# Substitutions in an antibody Fv against a bacterial DUF4406 domain-containing protein

The target is a bacterial DUF4406 domain-containing protein: MKVYIAGKITGNPDYKRQFLDAERYLKSQGHITMNPAVLPAGFEHHEYMTICFAMINVCDAVYFLHNWTVSIGARMEFDHAKSIEKILIFQVVERLESPLPSHMYDNPVFLEVGMNAES

The starting Fv, numbered sequentially along each chain: VH: QVQLQQSGAEVKKPGESLKISCEASGYSSTSFLIGWVRQMPGKGLEWMGIISVGDSVTRYSPPFQGQVTITADRSITTAYLEWSSLKASDTAMYYCARVLLVGGLALFIPWGQGTLVTVSS VL: DIQMTQSPDSLAVSLGERATINCESSQTLSNSDITINFLAWYQQKPGQPPKLLISWASVRESGVPDRFSGSGSGTSFTLTISSLQAEDVAVYYCQQGNRKPVTFGQGTRLEIK

Here is the predicted structure of the unmutated complex.
């Protein structure tokens, strides 16, 4: 399948590695990957969303990284991909301690207090 | 494909100890999460607790804290649920399930076949 | 703890007809912009373990027939079976995974009328 990778980029100093690891994994499974982490810096958020929606439109599936729920961009991509009936695939965490802070899995308080992603 | 195989049905008397097992197979990760769920006869699902099999870190739902012990044996990819002294109210179906944490959502997939525990005098 | 209340407790529906099961949570299961919902639906057929049907309130799991759909946000969610089949006789559970401890609804028993 052609697979777009969605996850937290803004405010995530480790995003290039996370997206690259996902790309390597998906390619090892026989997929063609669309990795937005290679897009150049300096554009506005809505410009990235326009580009990324077009990328999703030409893919068969979207692969959501484990941090996707704290990213405004990734949540918008979730709504878009679902609305146009793309296959949704989710990266899983298989331990109680994750690469992300534990509050994101046990008590997602920042999702409840109106944390805007990208901040 | 991950599969969970539970130990067979148990018939016990009050005050006896019991340890039931949940063995995972078809697994490629060095760690995974196993949760335990109780279903009393004719009742719904109750989350009991969870263990990381790789490092034995455990967490319990409050009603079950101190009531049961969840352990694991990493070498055979097996989780256990243990009672030191069974009560008649422990009569139930006990499921294990692989727990996946997906963006902060806990999902149970797959489930073991269940272990029926009957405690009667 | 987040309390999950399903309605009705039991439901009888004719083959080929639409079945609707509701789930209400004591607290919101949505994120702040209401784009994602921390809710799952499970099916437990007689004599079988539960099976995950729907994640994120509306995303069907692989192998789940298209007649199953989930909807809702905030504190109110719905599982719909658009055309009931004989093999859909089961108890259905909603489950929140937003806050610890994880909690399940009490279940809704679905039967053929």
């Amino acid at each position: 399948m052609k697979v777009y990778i969605a996850g937290k980029i803004t405010g995530n100093p480790d995003y290039k590695r996370q997206f690259l690891d996902a790309e390597r994994y998906l390619k090892s499974q026989g997929h063609i990957t669309m990795n937005p982490a290679v897009l150049p810096a300096g554009f506005e958020h809505h410009e990235y969303m326009t580009i990324c929606f077009a990328m999703i439109n030409v893919c068969d599936a979207v692969y959501f990284l484990h941090n996707w729920t704290v990213s405004i961009g990734a949540r918008m991509e979730f709504d878009h991909a679902k609305s146009i009936e793309k296959i949704l695939i989710f990266q899983v965490v298989e331990r109680l301690e994750s690469p992300l802070p534990s509050h994101m899995y046990d008590n997602p308080v920042f999702l409840e207090v109106g944390m805007n992603a990208e901040s | 494909q991950v599969q969970l195989q539970q130990s067979g049905a148990e018939v016990k008397k009050p005050g006896e100890s019991l340890k039931i097992s949940c063995e995972a197979s078809g697994y490629s990760s060095t760690s995974f999460l196993i949760g335990w769920v109780r279903q009393m006869p004719g009742k719904g699902l109750e989350w009991m607790g969870i263990i990381s099999v790789g490092d034995s870190v455990t967490r319990y739902s409050p009603p079950f804290q101190g009531q049961v012990t969840i352990t694991a044996d990493r070498s055979i990819t097996t989780a256990y649920l243990e009672w030191s002294s069974l009560k008649a109210s422990d009569t139930a179906m006990y499921y294990c399930a692989r727990v996946l944490l997906v963006g902060g959502l806990a999902l149970f997939i797959p489930w073991g076949q269940g272990t029926l525990v009957t405690v009667s005098s | 703890d987040i309390q999950m209340t399903q309605s009705p407790d039991s439901l009888a529906v004719s083959l080929g007809e639409r079945a609707t099961i509701n789930c209400e949570s004591s607290q919101t299961l949505s994120n702040s912009d209401i784009t994602i919902n921390f809710l799952a639906w499970y099916q437990q057929k007689p004599g079988q373990p539960p099976k995950l049907l729907i994640s994120w309130a509306s995303v069907r799991e692989s192998g789940v027939p298209d007649r199953f759909s989930g909807s809702g946000s905030g504190t109110s969610f719905t599982l719909t079976i658009s055309s009931l089949q004989a093999e859909d006789v089961a108890v259905y559970y909603c489950q929140q995974g937003n806050r610890k401890p994880v909690t399940f609804g009490q279940g809704t028993r679905l039967e053929i009328k």

All structures and changes in binding described here are predictions, not measurements.

## Round 1: VH Ser29Phe / VL Asn98Asp

Problem. VH Ser29 grazes target Glu94, and VL Asn98 grazes target Glu112. What happens with phenylalanine and aspartate in their places?

Solution. The modelled interaction gets weaker, so the starting design remains the template. No reliable pose emerges, though repulsion between the aspartate and target Glu112 is one possible cause.

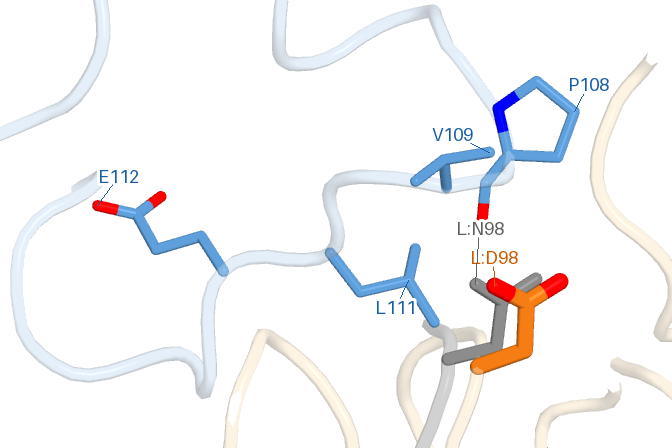
VL Asn98Asp with target Val109, Leu111 and Glu112, showing the old side chain in gray, the new in orange and target residues in blue. The close-ups each come from a single predicted structure, whose polar contacts are dashed; only those that persist from model to model count as bonds in the text.

## Round 2: VL Asn31Phe/Trp56Val

Problem. VL Asn31 brushes target Arg75, while VL Trp56 rests against target Trp68, Thr69 and Phe90. How do phenylalanine and valine compare?

Solution. They make the modelled interaction much weaker and are dropped. The pose is uncertain, but valine probably cannot cover the aromatic patch as tryptophan does.

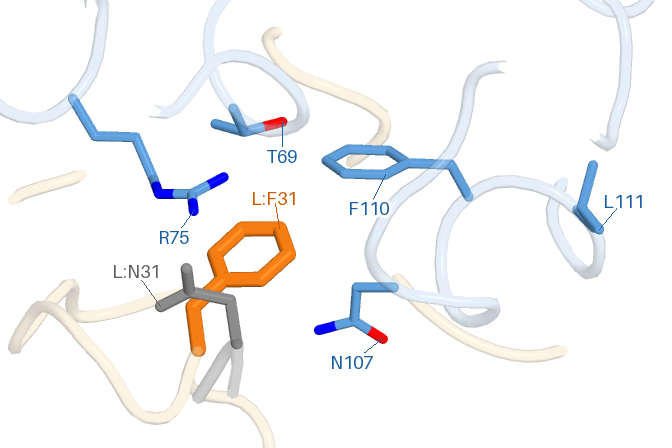
VL Asn31Phe with target Thr69, Arg75 and Phe110.

## Round 3: VH Arg59Ile / VL Asn31Trp/Ile36Trp/Arg99Tyr

Problem. VH Arg59 and VL Arg99 form salt bridges with target Asp106 and Glu112, respectively. VL Asn31 brushes target Arg75, and VL Ile36 nestles among target Trp68, Thr69, Arg75 and Phe78. What do more hydrophobic replacements bring?

Solution. The modelled interaction weakens sharply, and the template stands. No dependable pose is available; lost charge pairs and crowding at VL position 36 are both plausible causes.

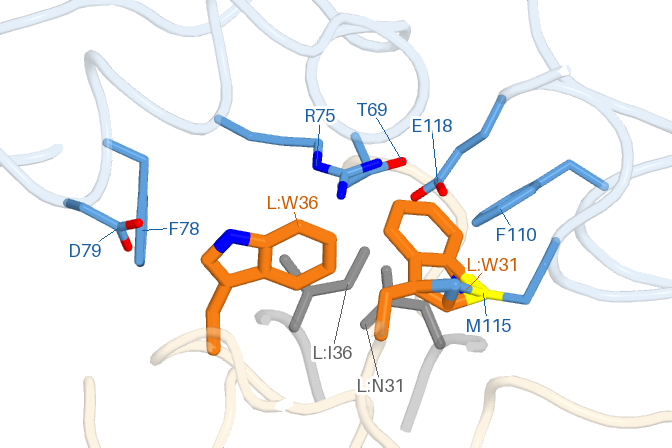
VL Ile36Trp/Asn31Trp with target Thr69, Arg75 and Phe78.

## Round 4: VH Arg59His/Gly103Trp / VL Thr28Lys/Trp56Ile

Problem. VH Arg59 pairs with target Asp106, and the VH Gly103 backbone hydrogen-bonds to target Thr69. VL Trp56 covers the aromatic patch, while VL Thr28 has no lasting contact. What follows from replacing them together?

Solution. The set is rejected, its modelled interaction far weaker and its pose unresolved. Tryptophan may not fit where glycine sits, and losing the VL Trp56 ring is again a suspect.

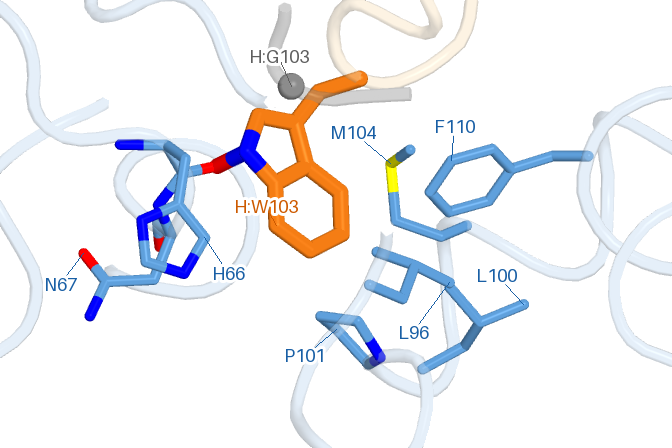
VH Gly103Trp with target His66, Asn67 and Leu96.

## Round 5: VH Ser29Arg/Ser31Ala

Problem. Both serines lightly touch target Glu94, and VH Ser31 also skims target Arg95. What do arginine and alanine do here?

Solution. The modelled interaction is essentially unchanged, and the template stays. Arginine finds no steady partner, while alanine keeps the light contacts, suggesting these hydroxyls matter little. The pose shifts, and VL Arg99 loses its salt bridge to target Glu112.

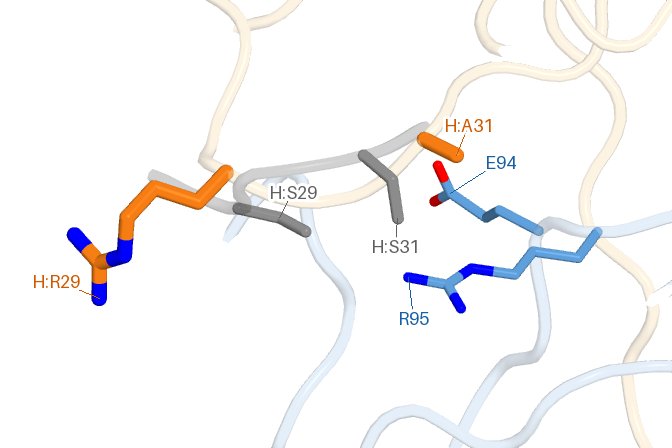
VH Ser29Arg/Ser31Ala with target Glu94 and Arg95.

## Round 6: VH Tyr27Leu/Ile50Leu

Problem. VH Tyr27 hydrogen-bonds to target Glu94, and VH Ile50 leans on target Leu96. How does leucine fare at both positions?

Solution. With little change in the modelled interaction, neither is kept. VH Leu50 reaches target Val113 as well as Leu96, perhaps offsetting the loss of the tyrosine's hydrogen bond and the VL Arg99 salt bridge.

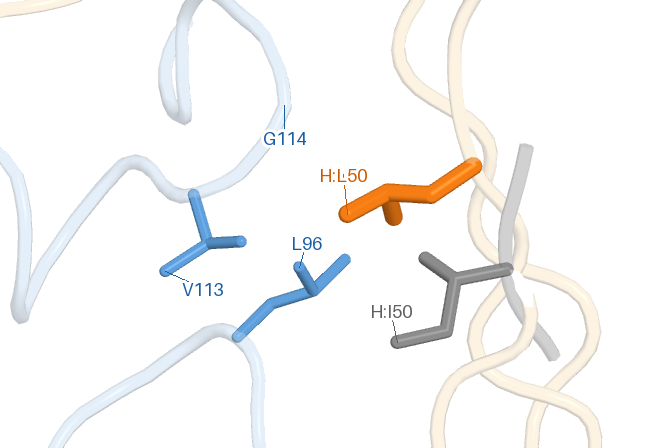
VH Ile50Leu with target Leu96, Val113 and Gly114.

## Round 7: VH Ser31Asn/Ser52Glu

Problem. VH Ser31 skims target Glu94 and Arg95, and VH Ser52 lies against target Leu96. What comes of adding an amide and an acid?

Solution. The modelled interaction gets stronger, and this becomes the template. VH Glu52 lies along target Arg95 and Leu96, forming a salt bridge with the former and a hydrogen bond to the latter's backbone. That likely explains the gain, since VH Asn31 still makes only glancing contact. The VL Arg99 salt bridge disappears as the pose shifts.

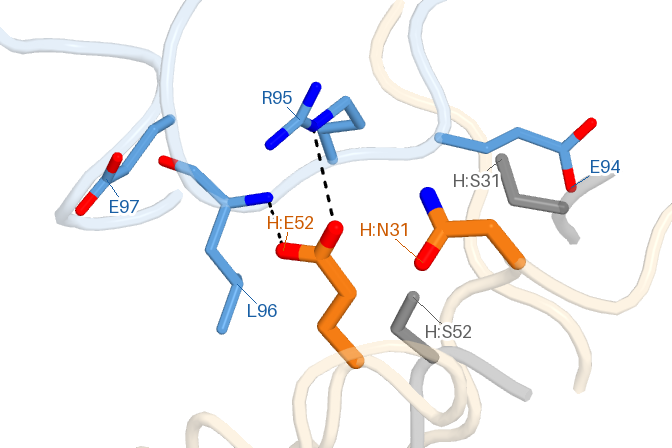
VH Ser31Asn/Ser52Glu with target Glu94, Arg95 and Leu96.

## Round 8: VH Leu33Phe/Leu101Phe

Problem. VH Leu33 sits against target Glu94, Arg95 and Leu96. VH Leu101 meets target Val93 through packing and a backbone-to-backbone hydrogen bond. What if both become aromatic?

Solution. A much weaker modelled interaction rules the pair out. No trustworthy pose results, but the wider rings may hold this target loop too far away for backbone pairing.

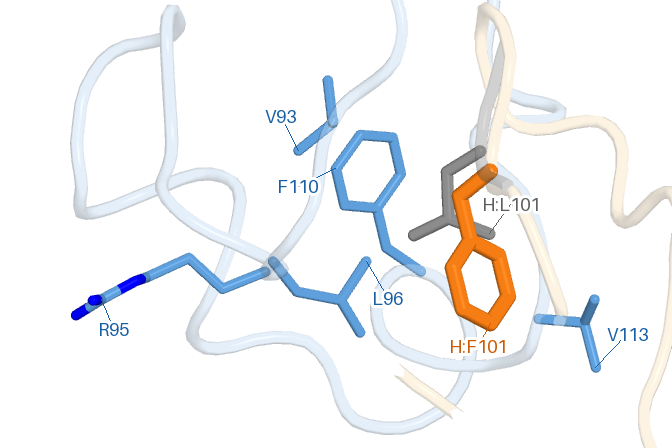
VH Leu101Phe with target Val93, Arg95 and Leu96.

## Round 9: VL Thr35Leu/Phe38Tyr

Problem. VL Thr35 now only brushes target Arg75 and Phe78, and VL Phe38 has no stable contact. What do leucine and tyrosine change?

Solution. They strengthen the modelled interaction and both enter the template. VL Leu35 settles against target Arg75, Met76 and Asp79, whereas VL Tyr38 just reaches target Thr69, so better coverage of the helix seems the likelier cause. In the shifted pose, VL Asp33 also packs against target Ile72 and Arg75, and VL Asn98 hydrogen-bonds to target Asn107.

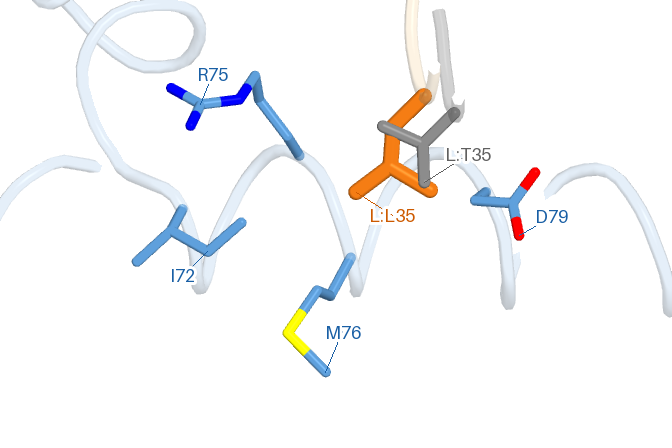
VL Thr35Leu with target Ile72, Arg75, Met76 and Asp79.

## Round 10: VH Asn31Tyr/Leu33Val

Problem. In this template, VH Asn31 hydrogen-bonds to the backbone of target Glu94, and VH Leu33 spans target Glu94 to Leu96. What happens when the first grows and the second shrinks?

Solution. The modelled interaction becomes far weaker, so the template holds. VH Tyr31 contacts target Arg95, but VH Val33 reaches only target Leu96. VH Glu52 loses its salt bridge and VH Ile50 its packing, suggesting that the loop is no longer well seated.

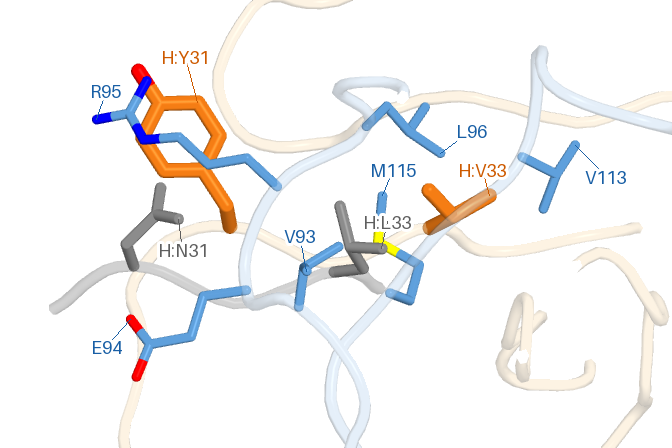
VH Asn31Tyr/Leu33Val with target Glu94, Arg95 and Leu96.

## Round 11: VH Tyr27Phe/Leu100Tyr / VL Leu35Met/Arg99Gln

Problem. VH Leu100 contacts target Val92 and Glu94, and VL Leu35 covers target Arg75, Met76 and Asp79. VH Tyr27 and VL Arg99 graze target Glu94 and Val109, respectively. How does this combination fare?

Solution. It weakens the modelled interaction greatly and is discarded. VH Tyr100 keeps the same partners, VL Met35 misses target Asp79, and the other new residues lack steady contacts. VH Asp55 gains a salt bridge to target Arg95, while VL Asn98 loses its hydrogen bond. These modest differences do not clearly explain so large a drop.

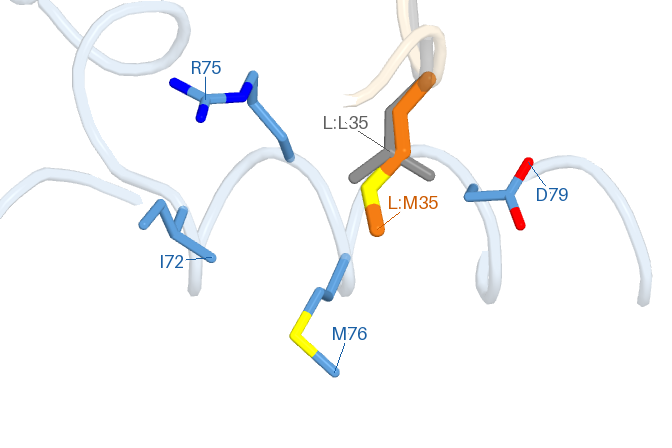
VL Leu35Met with target Arg75, Met76 and Asp79.

## Round 12: VH Leu33Trp / VL Val59Tyr

Problem. VH Leu33 supports target Glu94 to Leu96, and VL Val59 touches target Phe78 and Leu88. What do large rings do at these sites?

Solution. The modelled interaction gets much weaker, and neither is retained. Without a credible pose, crowding is only a guess. Still, phenylalanine, valine and tryptophan at VH position 33 all accompany large losses, hinting that leucine's size suits the site.

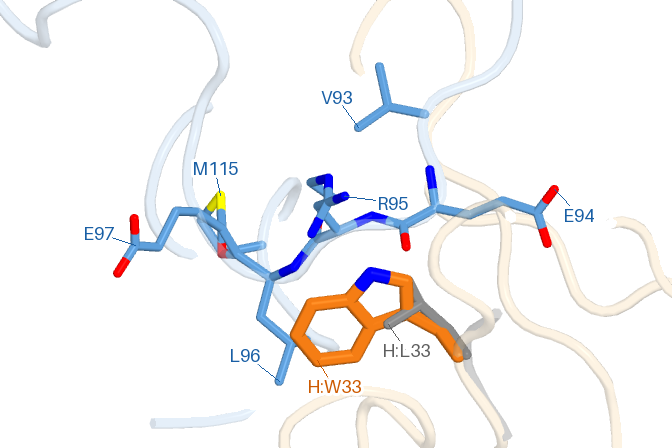
VH Leu33Trp laid onto the earlier design's pose, with target Glu94, Arg95 and Leu96.

## Round 13: VL Ile36Pro/Lys100Arg

Problem. VL Ile36 contacts target Trp68, Thr69, Arg75 and Phe78, while VL Lys100 lies against target Glu112. What is the effect of proline and arginine?

Solution. The template stays, because the modelled interaction is far weaker. Proline keeps only target Trp68 and Arg75, and arginine has no steady partner. Proline may reshape the binder loop: VL Ile34 takes over packing from VL Asp33, whose salt bridge to target Arg75 breaks.

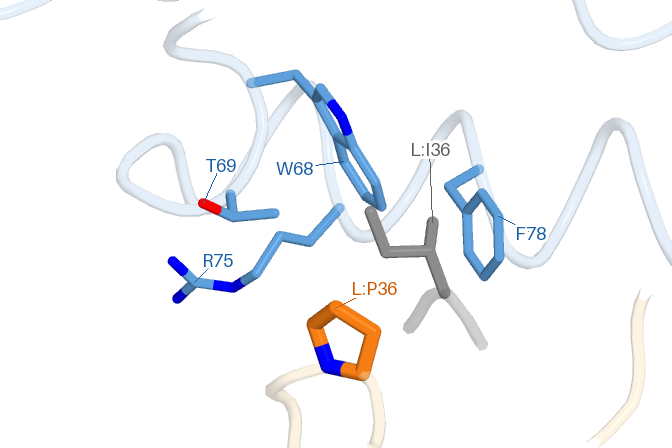
VL Ile36Pro with target Trp68, Thr69, Arg75 and Phe78.

## Round 14: VH Tyr27Val / VL Asn31Ser/Ser58Asp/Arg99Ser

Problem. VL Ser58 hydrogen-bonds to target Lys82. VH Tyr27, VL Asn31 and VL Arg99 merely skim target Glu94, Arg75 and Val109, respectively. What results from making the first acidic and trimming the others?

Solution. A stronger modelled interaction makes this the template. VL Asp58 forms a salt bridge with target Lys82, the probable source of the gain, as the trimmed residues touch little or nothing. The shifted pose may contribute too: VH Val57 reaches target Glu97, and VH Arg59 hydrogen-bonds to the target Leu96 backbone. Meanwhile, VL Trp56 lets go of target Phe90, and VL Asn98 of target Asn107.

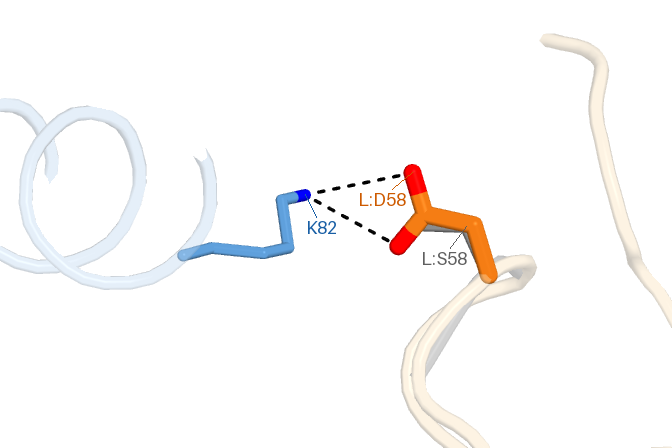
VL Ser58Asp with target Lys82, the old binder laid onto the new pose.

## Round 15: VH Ile50Phe / VL Leu35Pro

Problem. VH Ile50 touches target Leu96, and VL Leu35 covers target Arg75, Met76 and Asp79. How do phenylalanine and proline compare?

Solution. The modelled interaction weakens, and the pair is set aside. VH Phe50 still meets target Leu96, but VL Pro35 leaves the helix. VL Ile34 engages target Arg75 while VL Asp33 loses its salt bridge, making proline the likelier cause.

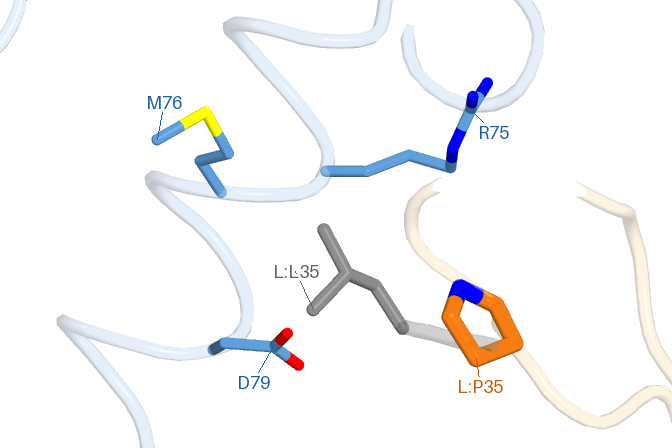
VL Leu35Pro with target Arg75, Met76 and Asp79.

## The resulting design

The best design comes from round 14, with a modelled interaction far stronger than at the start. It carries VH Tyr27Val/Ser31Asn/Ser52Glu and VL Asn31Ser/Thr35Leu/Phe38Tyr/Ser58Asp/Arg99Ser.

Its sequence: VH: QVQLQQSGAEVKKPGESLKISCEASGVSSTNFLIGWVRQMPGKGLEWMGIIEVGDSVTRYSPPFQGQVTITADRSITTAYLEWSSLKASDTAMYYCARVLLVGGLALFIPWGQGTLVTVSS VL: DIQMTQSPDSLAVSLGERATINCESSQTLSSSDILINYLAWYQQKPGQPPKLLISWADVRESGVPDRFSGSGSGTSFTLTISSLQAEDVAVYYCQQGNSKPVTFGQGTRLEIK

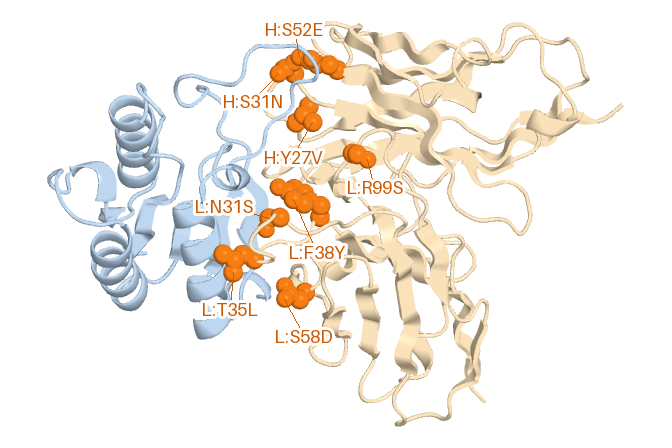
The whole final complex, with the target pale blue, the binder pale orange and side chains that differ from the start as orange spheres.

## What this target wants

Substitutions always come in groups here, so individual roles are inferred. Along the target loop from Val92 to Glu97, the predictions favor aliphatic side chains at VH Leu33, Ile50, Val57, Leu100 and Leu101. They also favor complementary charges, with VH Glu52 facing target Arg95 and VH Arg98 facing target Glu94.

On the helical surface from target Trp68 to Lys82, they favor hydrophobic cover from VL Leu35, Ile36, Trp56 and Val59, with small VH Gly103 alongside. Acidic VL Asp33 and Asp58 meet target Arg75 and Lys82.

The predictions argue against resizing VH Leu33, adding bulk at VH positions 101 and 103 or VL position 36, shrinking VL Trp56, and placing proline at VL position 35 or 36.